User: What is the target, and where is its site? The sequences are these.

Target: MAERAESAAPPESLTDPVQVDHGARTVHVAGRQLELPKLEFDLLAYFISRPLHVHARHQLIAALWPESAGSERTVDVHVARLRRRLGPQYRKVIATVVGVGYKYVPALAG

Starting minibinder: DEEEEEDEAIELILELLERLSPRQLRRILRAARRMIERLERMKRRAKKEGNEEARKIIERVLDYVEAIKNNIRDLLAERQ

The two are predicted to dock like this:
Amino acid sequence: MAERAESAAPPESLTDPVQVDHGARTVHVAGRQLELPKLEFDLLAYFISRPLHVHARHQLIAALWPESAGSERTVDVHVARLRRRLGPQYRKVIATVVGVGYKYVPALAG
Amino acid sequence: DEEEEEDEAIELILELLERLSPRQLRRILRAARRMIERLERMKRRAKKEGNEEARKIIERVLDYVEAIKNNIRDLLAERQ
Repeated sequence: MAERAESAAPPESLTDPVQVDHGARTVHVAGRQLELPKLEFDLLAYFISRPLHVHARHQLIAALWPESAGSERTVDVHVARLRRRLGPQYRKVIATVVGVGYKYVPALAG
Repeated sequence: DEEEEEDEAIELILELLERLSPRQLRRILRAARRMIERLERMKRRAKKEGNEEARKIIERVLDYVEAIKNNIRDLLAERQ
């Protein structure tokens, strides 16, 4: 079994538990592949590409739901779905910023 | 704090919906559509009466019901 300790890291930080391959549209959490529906994948990819950046709900709508008449509550529901897919150990990496929106905080894994 | 309580409520609702059958989900979807229609009428009435507080509350409830409705449609699509 090759290179467990040395596997090539995606472009995200080597200490980041979440790794996204945009070309293959695959997600790994702590090395385990996670299957996500299209919208949850797009949402996670958006977050991980700008770690620690706070995304307002309206910004997420504009980027990810351009054809939807959805409200900011649509964002809340999909964030909740993403958090459930990440599981209890990793759900905290998508952090609520009260009154503003959401951000990706990889250090909160665990 | 209130936002965290809303997050918890949304997650509970999603957990309950994921346990329901497609038949149950379709029944809830139909009920949600009827509720949206009623809430729209209530919103128009509140607007005509100048009751801005009621209108804003109704609008927020509408936003939640629509988001849950869309989630049910997604769940049905995922299950085939």

Advisor: It is a winged helix-turn-helix domain-containing protein from an unclassified Streptomyces, possibly just one domain of it. The site centres on a helical stretch from Arg73 to Arg85, with neighbouring loops and a strand carrying Thr96. All structures and binding outcomes here are computed estimates, and none has been measured. Each round mutates the template, meaning the best binder so far.

User: The first round changes Leu14 to Val in the binder's first helix. The starting design has no dependable pose, so no contacts can be assigned. Would this variant lose grip?

Advisor: No, its predicted grip tightens, and it becomes the template. Val14 nestles against the target's Ala80, Arg81 and Arg84. A shorter side chain may let the helices sit closer.

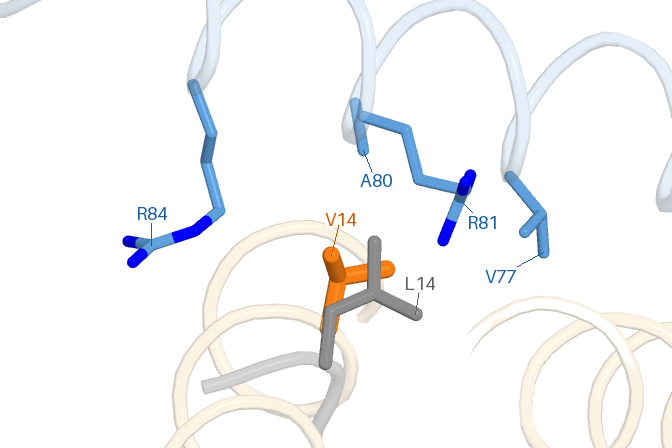
Leu14 to Val near the target's Ala80, Arg81 and Arg84, with the old side chain gray, the new one orange and target residues blue. These views use one predicted model apiece and draw its polar contacts as dashes; the text goes by what most predictions agree on, which may be fewer bonds.

User: Ala67, in the third helix, rests against the target's Arg73. Would Ala67 to Gly bind more weakly or more strongly?

Advisor: More weakly, the prediction says, and the pose becomes uncertain. Glycine removes the contacting methyl group and tends to destabilize helices; either could matter.

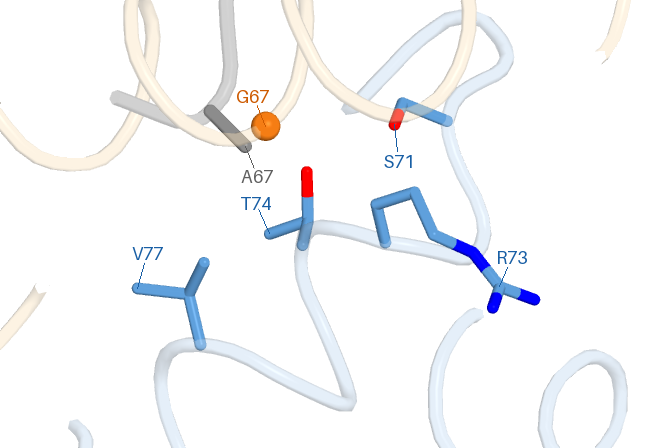
Ala67 to Gly near the target's Arg73 and Thr74.

User: Ile10 lies against the target's Asp76 and Val77. Up, down or flat after Ile10 to Leu?

Advisor: Flat, as modelled, so Ile10 stays. Leucine touches the same residues, suggesting that either hydrophobic shape fits.

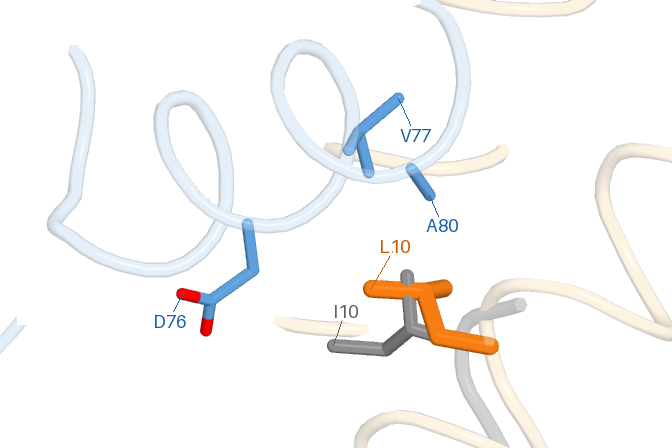
Ile10 to Leu beside the target's Asp76 and Val77.

User: Next come Glu11 to Gln, Val14 to Phe and Glu78 to Ala. Glu11 touches the target's Ala80 and pairs with Arg83, while Val14 meets Ala80, Arg81 and Arg84. Glu78 touches Pro37 and pairs with Arg81, near the like-charged Glu40. Does this variant outperform the template?

Advisor: No, it is predicted to underperform badly, with no reliable pose. Lost salt bridges and crowding by phenylalanine are both plausible causes, but cannot be separated.

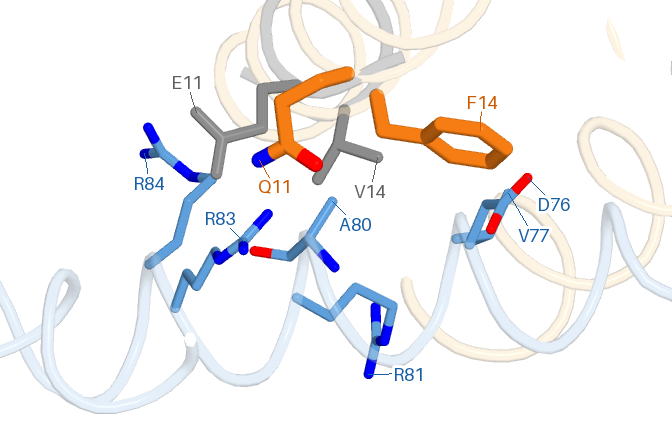
Val14 to Phe and Glu11 to Gln, laid onto the earlier pose near the target's Ala80, Arg81, Arg83 and Arg84.

User: Asp7 hydrogen-bonds to the target's Thr96. What is Asp7 to Glu likely to do to binding?

Advisor: Enhance it, by prediction, so Glu7 joins the template. It keeps the hydrogen bond, leans on Thr96 and adds a salt bridge to the target's Arg83, probably thanks to its longer reach. That apparently outweighs the binder's Glu11 leaving Ala80 and Val14 leaving Arg84.

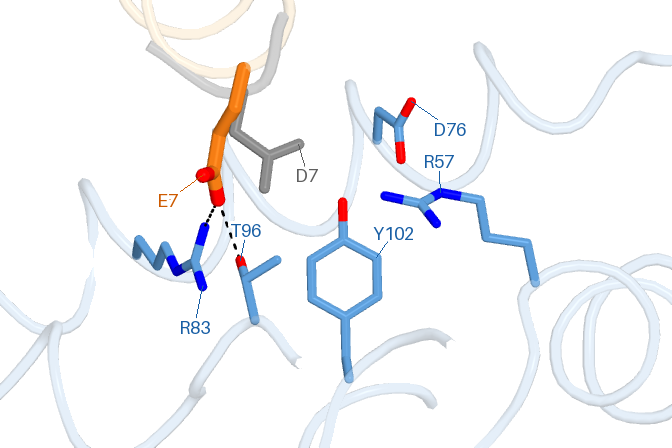
Asp7 to Glu beside the target's Arg83 and Thr96.

User: Tyr64 lies along the target's Arg73, and Asn70 has no lasting contact. Would Tyr64 to Arg with Asn70 to His leave binding unaffected?

Advisor: No, computed binding drops. Arg64 still touches Arg73 but brings like charges together. His70 grazes the target's Ser68, Gly70 and Thr74, and the binder's Asp74 gains a hydrogen bond to His78. Repulsion may contribute, though neither mutation is tested alone.

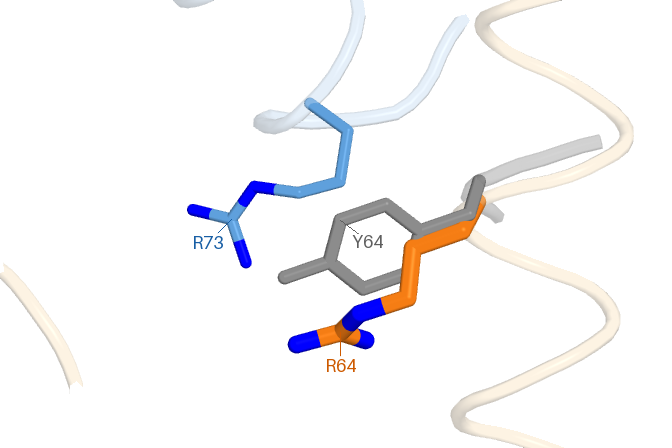
Tyr64 to Arg beside the target's Arg73.

User: Glu7 links the target's Arg83 and Thr96. Would Glu7 to Ser loosen the grip?

Advisor: Yes, the modelled grip loosens. Serine only brushes Arg83, although the binder's Glu11 regains Ala80 and Glu15 pairs with Arg84. Position 7 seems to need both length and negative charge.

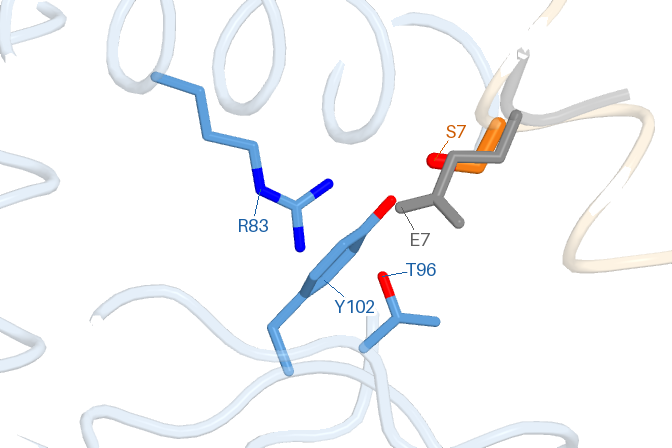
Glu7 to Ser near the target's Arg83 and Thr96.

User: Take Asp1 to Gln, Glu7 to Asp and Glu15 to Thr. Asp1 skims the target's Val98, Glu7 holds Arg83 and Thr96, and Glu15 lies against Arg84. Weaker or stronger?

Advisor: Much weaker, in the prediction. Gln1 still skims Val98, and Thr15 touches and hydrogen-bonds to Arg84. Asp7 keeps its bond to Thr96 but loses Arg83. That fits the earlier preference for glutamate, though the other mutations may share the cost.

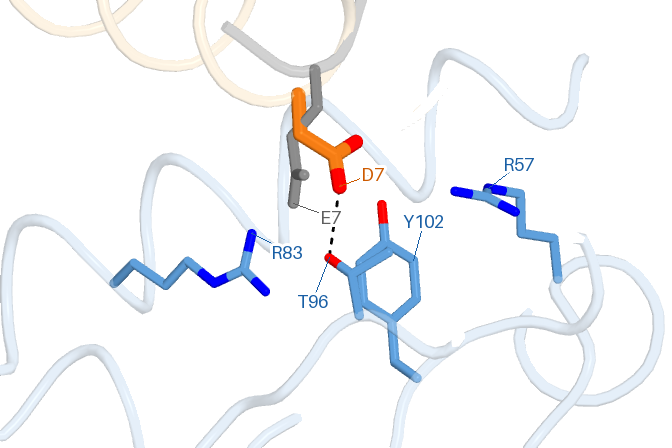
Glu7 to Asp near the target's Arg83 and Thr96.

User: Now Val14 to Glu, Asp74 to Lys and Glu78 to Met. Val14 sits against the target's Val77, Ala80 and Arg81, and Asp74 grazes His78 and Arg81. Glu78 touches Pro37 near Glu40 and pairs with Arg81 and Arg85. Up, down or flat?

Advisor: Sharply down, as computed, with no settled pose. Possible causes include burying a charge at position 14, putting lysine near an arginine and losing Glu78's salt bridges.

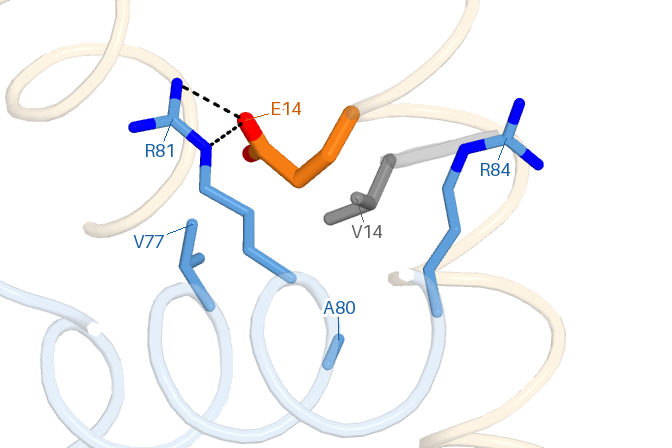
Val14 to Glu near the target's Val77, Ala80 and Arg81.

User: What about Asp1 to Ser, Asn70 to His and Asn71 to Phe? Asp1 skims the target's Val98, Asn70 has no regular partner, and Asn71 touches Val77 and hydrogen-bonds to Arg81. Does this beat the template?

Advisor: Yes, by a wide predicted margin, and all three are carried forward. Phe71 spreads across the target's Val77, His78 and Arg81. His70 bonds to the Ser68 backbone and touches Ala69, while Ser1 makes no lasting contact. The binder's Glu18 shifts from Arg84 to salt bridges with Arg81 and Arg85, Glu11 loses its Arg83 bridge, and Val14 leaves Ala80. Broader aromatic packing is an attractive explanation, but no mutation is isolated.

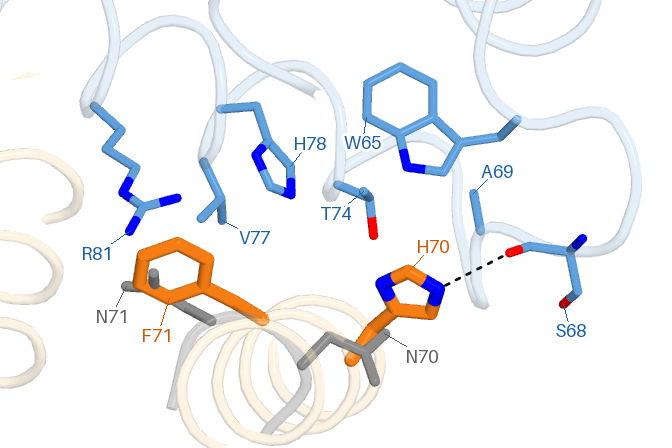
Asn71 to Phe and Asn70 to His near the target's Ser68, Ala69, Val77, His78 and Arg81.

User: Glu78 pairs with the target's Arg81 but sits near its negative Glu40. What is Glu78 to Tyr likely to do?

Advisor: Diminish predicted binding. Tyrosine finds no stable partner, so the salt bridge seems worth more than relief from repulsion.

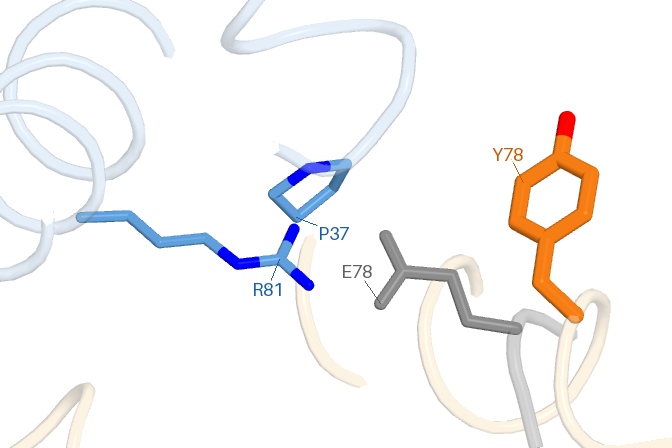
Glu78 to Tyr near the target's Pro37 and Arg81.

User: Ile28, in the second helix, has no regular target contact. Would Ile28 to Ala leave binding unaffected?

Advisor: Yes, essentially, in the model, and the template stays. Alanine is also away from the interface, which probably explains it, though the binder's Asp63 stops resting against the target's Ser71.

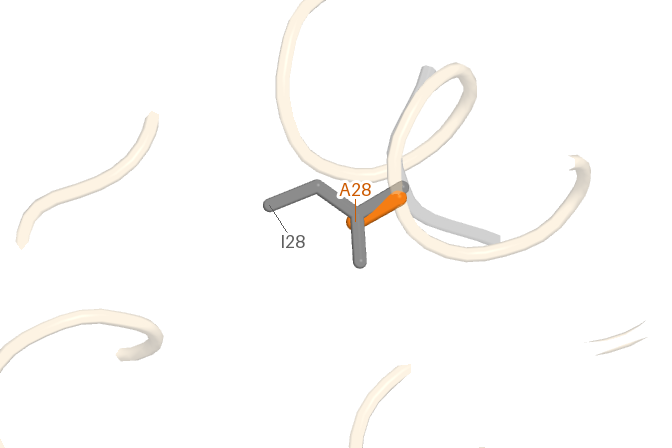
Ile28 to Ala, with no target residue close enough to draw.

User: Pro22 has no lasting target contact, and Asp74 hydrogen-bonds to the target's His78. Would Pro22 to Val with Asp74 to His lose grip?

Advisor: No, the expected grip tightens, and both enter the template. His74 fits against the target's Leu39 and His78, while Val22 stays off the interface. The binder's Glu7 and Asp63 lose packing against Thr96 and Ser71, respectively. The new ring may cover more surface, but an indirect effect of replacing proline is also possible.

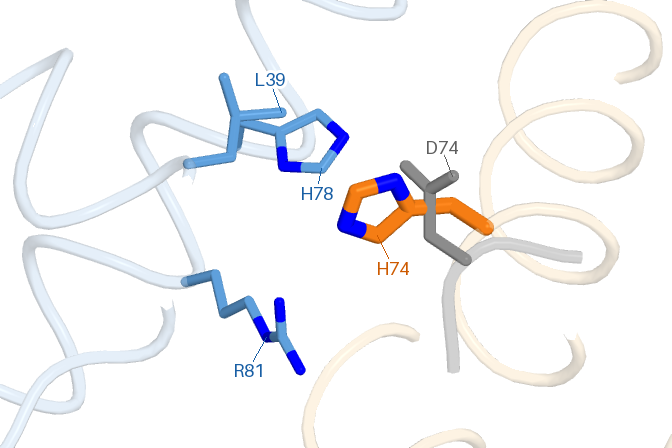
Asp74 to His beside the target's Leu39 and His78.

User: Glu3 lies against the target's Thr96 and Val98. Is Glu3 to Tyr weaker or stronger?

Advisor: Neither; predicted binding is roughly equal, so Glu3 stays. Tyrosine touches only Val98, suggesting that this edge is tolerant.

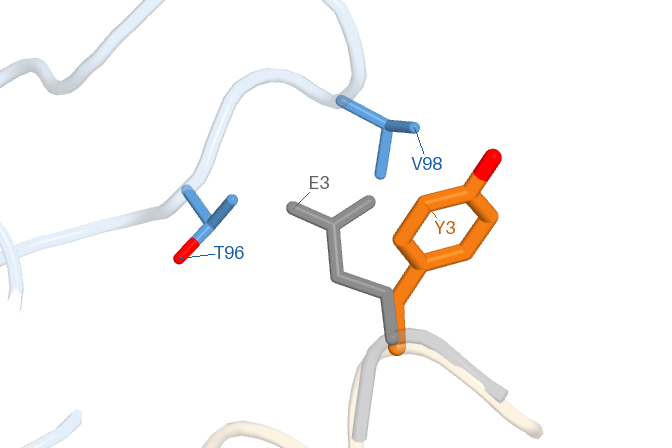
Glu3 to Tyr near the target's Thr96 and Val98.

User: Consider Arg60 to Ser, Tyr64 to Arg and His70 to Gln. Arg60 has no steady partner, Tyr64 meets the target's Arg73, and His70 engages Ser68 and Ala69. Up, down or flat?

Advisor: Flat, as computed, leaving the template unchanged. Ser60 makes no lasting contact, Arg64 sits near the like-charged Arg73, and Gln70 keeps Ala69 but loses the Ser68 bond. The binder's Val14 also leaves Val77. The contacts do not explain why these losses are tolerated, and the result weakens the case against Arg64.

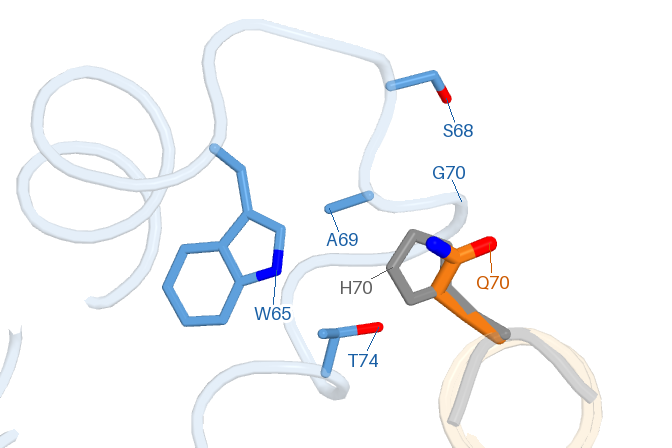
His70 to Gln near the target's Ser68 and Ala69.

User: Next are Glu18 to Arg, Asp63 to Glu and Ala67 to Gly. Glu18 pairs with the target's Arg81 and Arg85, Asp63 makes a backbone hydrogen bond to Ser71, and Ala67 sits against Arg73 and Thr74. Does this outperform the template?

Advisor: No, predicted binding falls far short. Arg18 has no stable contact, and Gly67 only brushes the target. Glu63 keeps its bond and adds a salt bridge to Arg73, while the binder's His70 gains Thr74 and Glu11 leaves Arg84. Gly67 was unfavorable alone, and the charge reversal probably adds to the cost.

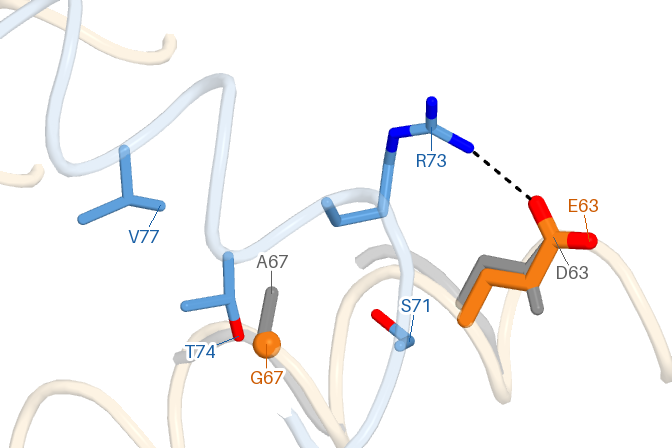
Ala67 to Gly and Asp63 to Glu near the target's Ser71, Arg73 and Thr74.

User: Ile10 touches the target's Asp76 and Val77, Glu11 touches Arg84 and pairs with Arg91, and Glu18 pairs with Arg81 and Arg85. What are Ile10 to Val, Glu11 to Arg and Glu18 to Lys likely to do together?

Advisor: Greatly diminish predicted binding, leaving no trustworthy pose. The new positive charges would probably repel those arginines, though the smaller valine may also contribute.

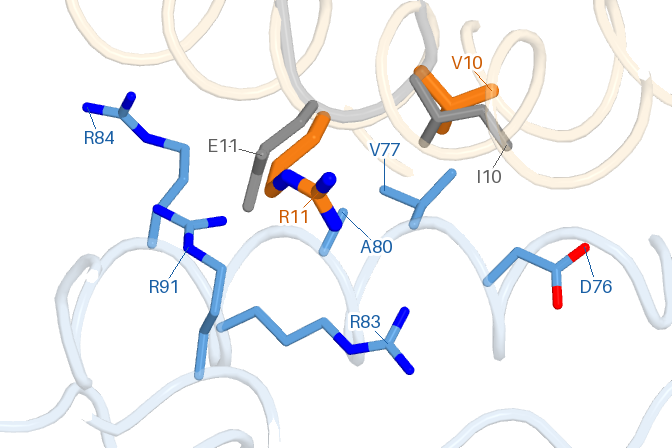
Ile10 to Val and Glu11 to Arg, laid onto the earlier pose near the target's Asp76, Val77, Arg84 and Arg91.

User: Glu15 pairs with the target's Arg84, Asp63 has its backbone bond to Ser71, and Glu78 pairs with Arg81 near Glu40. Would Glu15 to Lys, Asp63 to Tyr and Glu78 to Arg leave binding unaffected?

Advisor: No, modelled binding drops steeply, and no clear pose emerges. Reversing charges opposite arginines is again a likely cause, with tyrosine's share unknown.

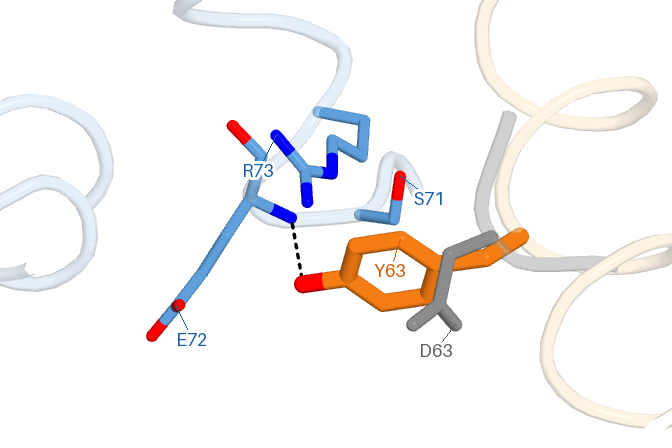
Asp63 to Tyr near the target's Ser71 and Arg73.

User: Which design comes out best?

Advisor: The template carrying Ser1, Glu7, Val14, Val22, His70, Phe71 and His74. It has a confidently modelled interface and is predicted to bind far better than the start.

Its sequence: SEEEEEEEAIELIVELLERLSVRQLRRILRAARRMIERLERMKRRAKKEGNEEARKIIERVLDYVEAIKHFIRHLLAERQ

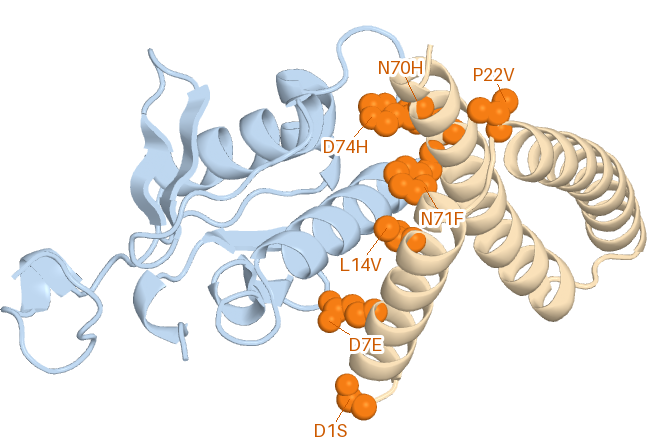
The whole final complex, with the target pale blue, the binder pale orange and side chains that differ from the start as orange spheres.

User: What does this target want from a binder?

Advisor: The predictions favor close packing around the target's Val77 and His78, bordered by acidic side chains facing its arginines. The binder's first and third helices carry the interface.

For packing, they favor compact valine at binder position 14, isoleucine or leucine at 10, and alanine at 67. Phe71, His70 and His74 also belong to the best design, though each arrives alongside other mutations, and His70 appears replaceable.

For charge, they favor glutamate at 7, reaching the target's Arg83 and Thr96, and at 78, pairing with Arg81. Glutamates at 11, 15 and 18 meet Arg91, Arg84, Arg81 and Arg85, with support only from combined mutations. Positions 3 and 28 tolerate the substitutions tried.

The predictions argue against a short side chain at 7, glycine at 67 and tyrosine at 78. Less directly, they discourage bulk or charge at 14 and positive residues facing the target's arginine cluster from Arg81 to Arg91.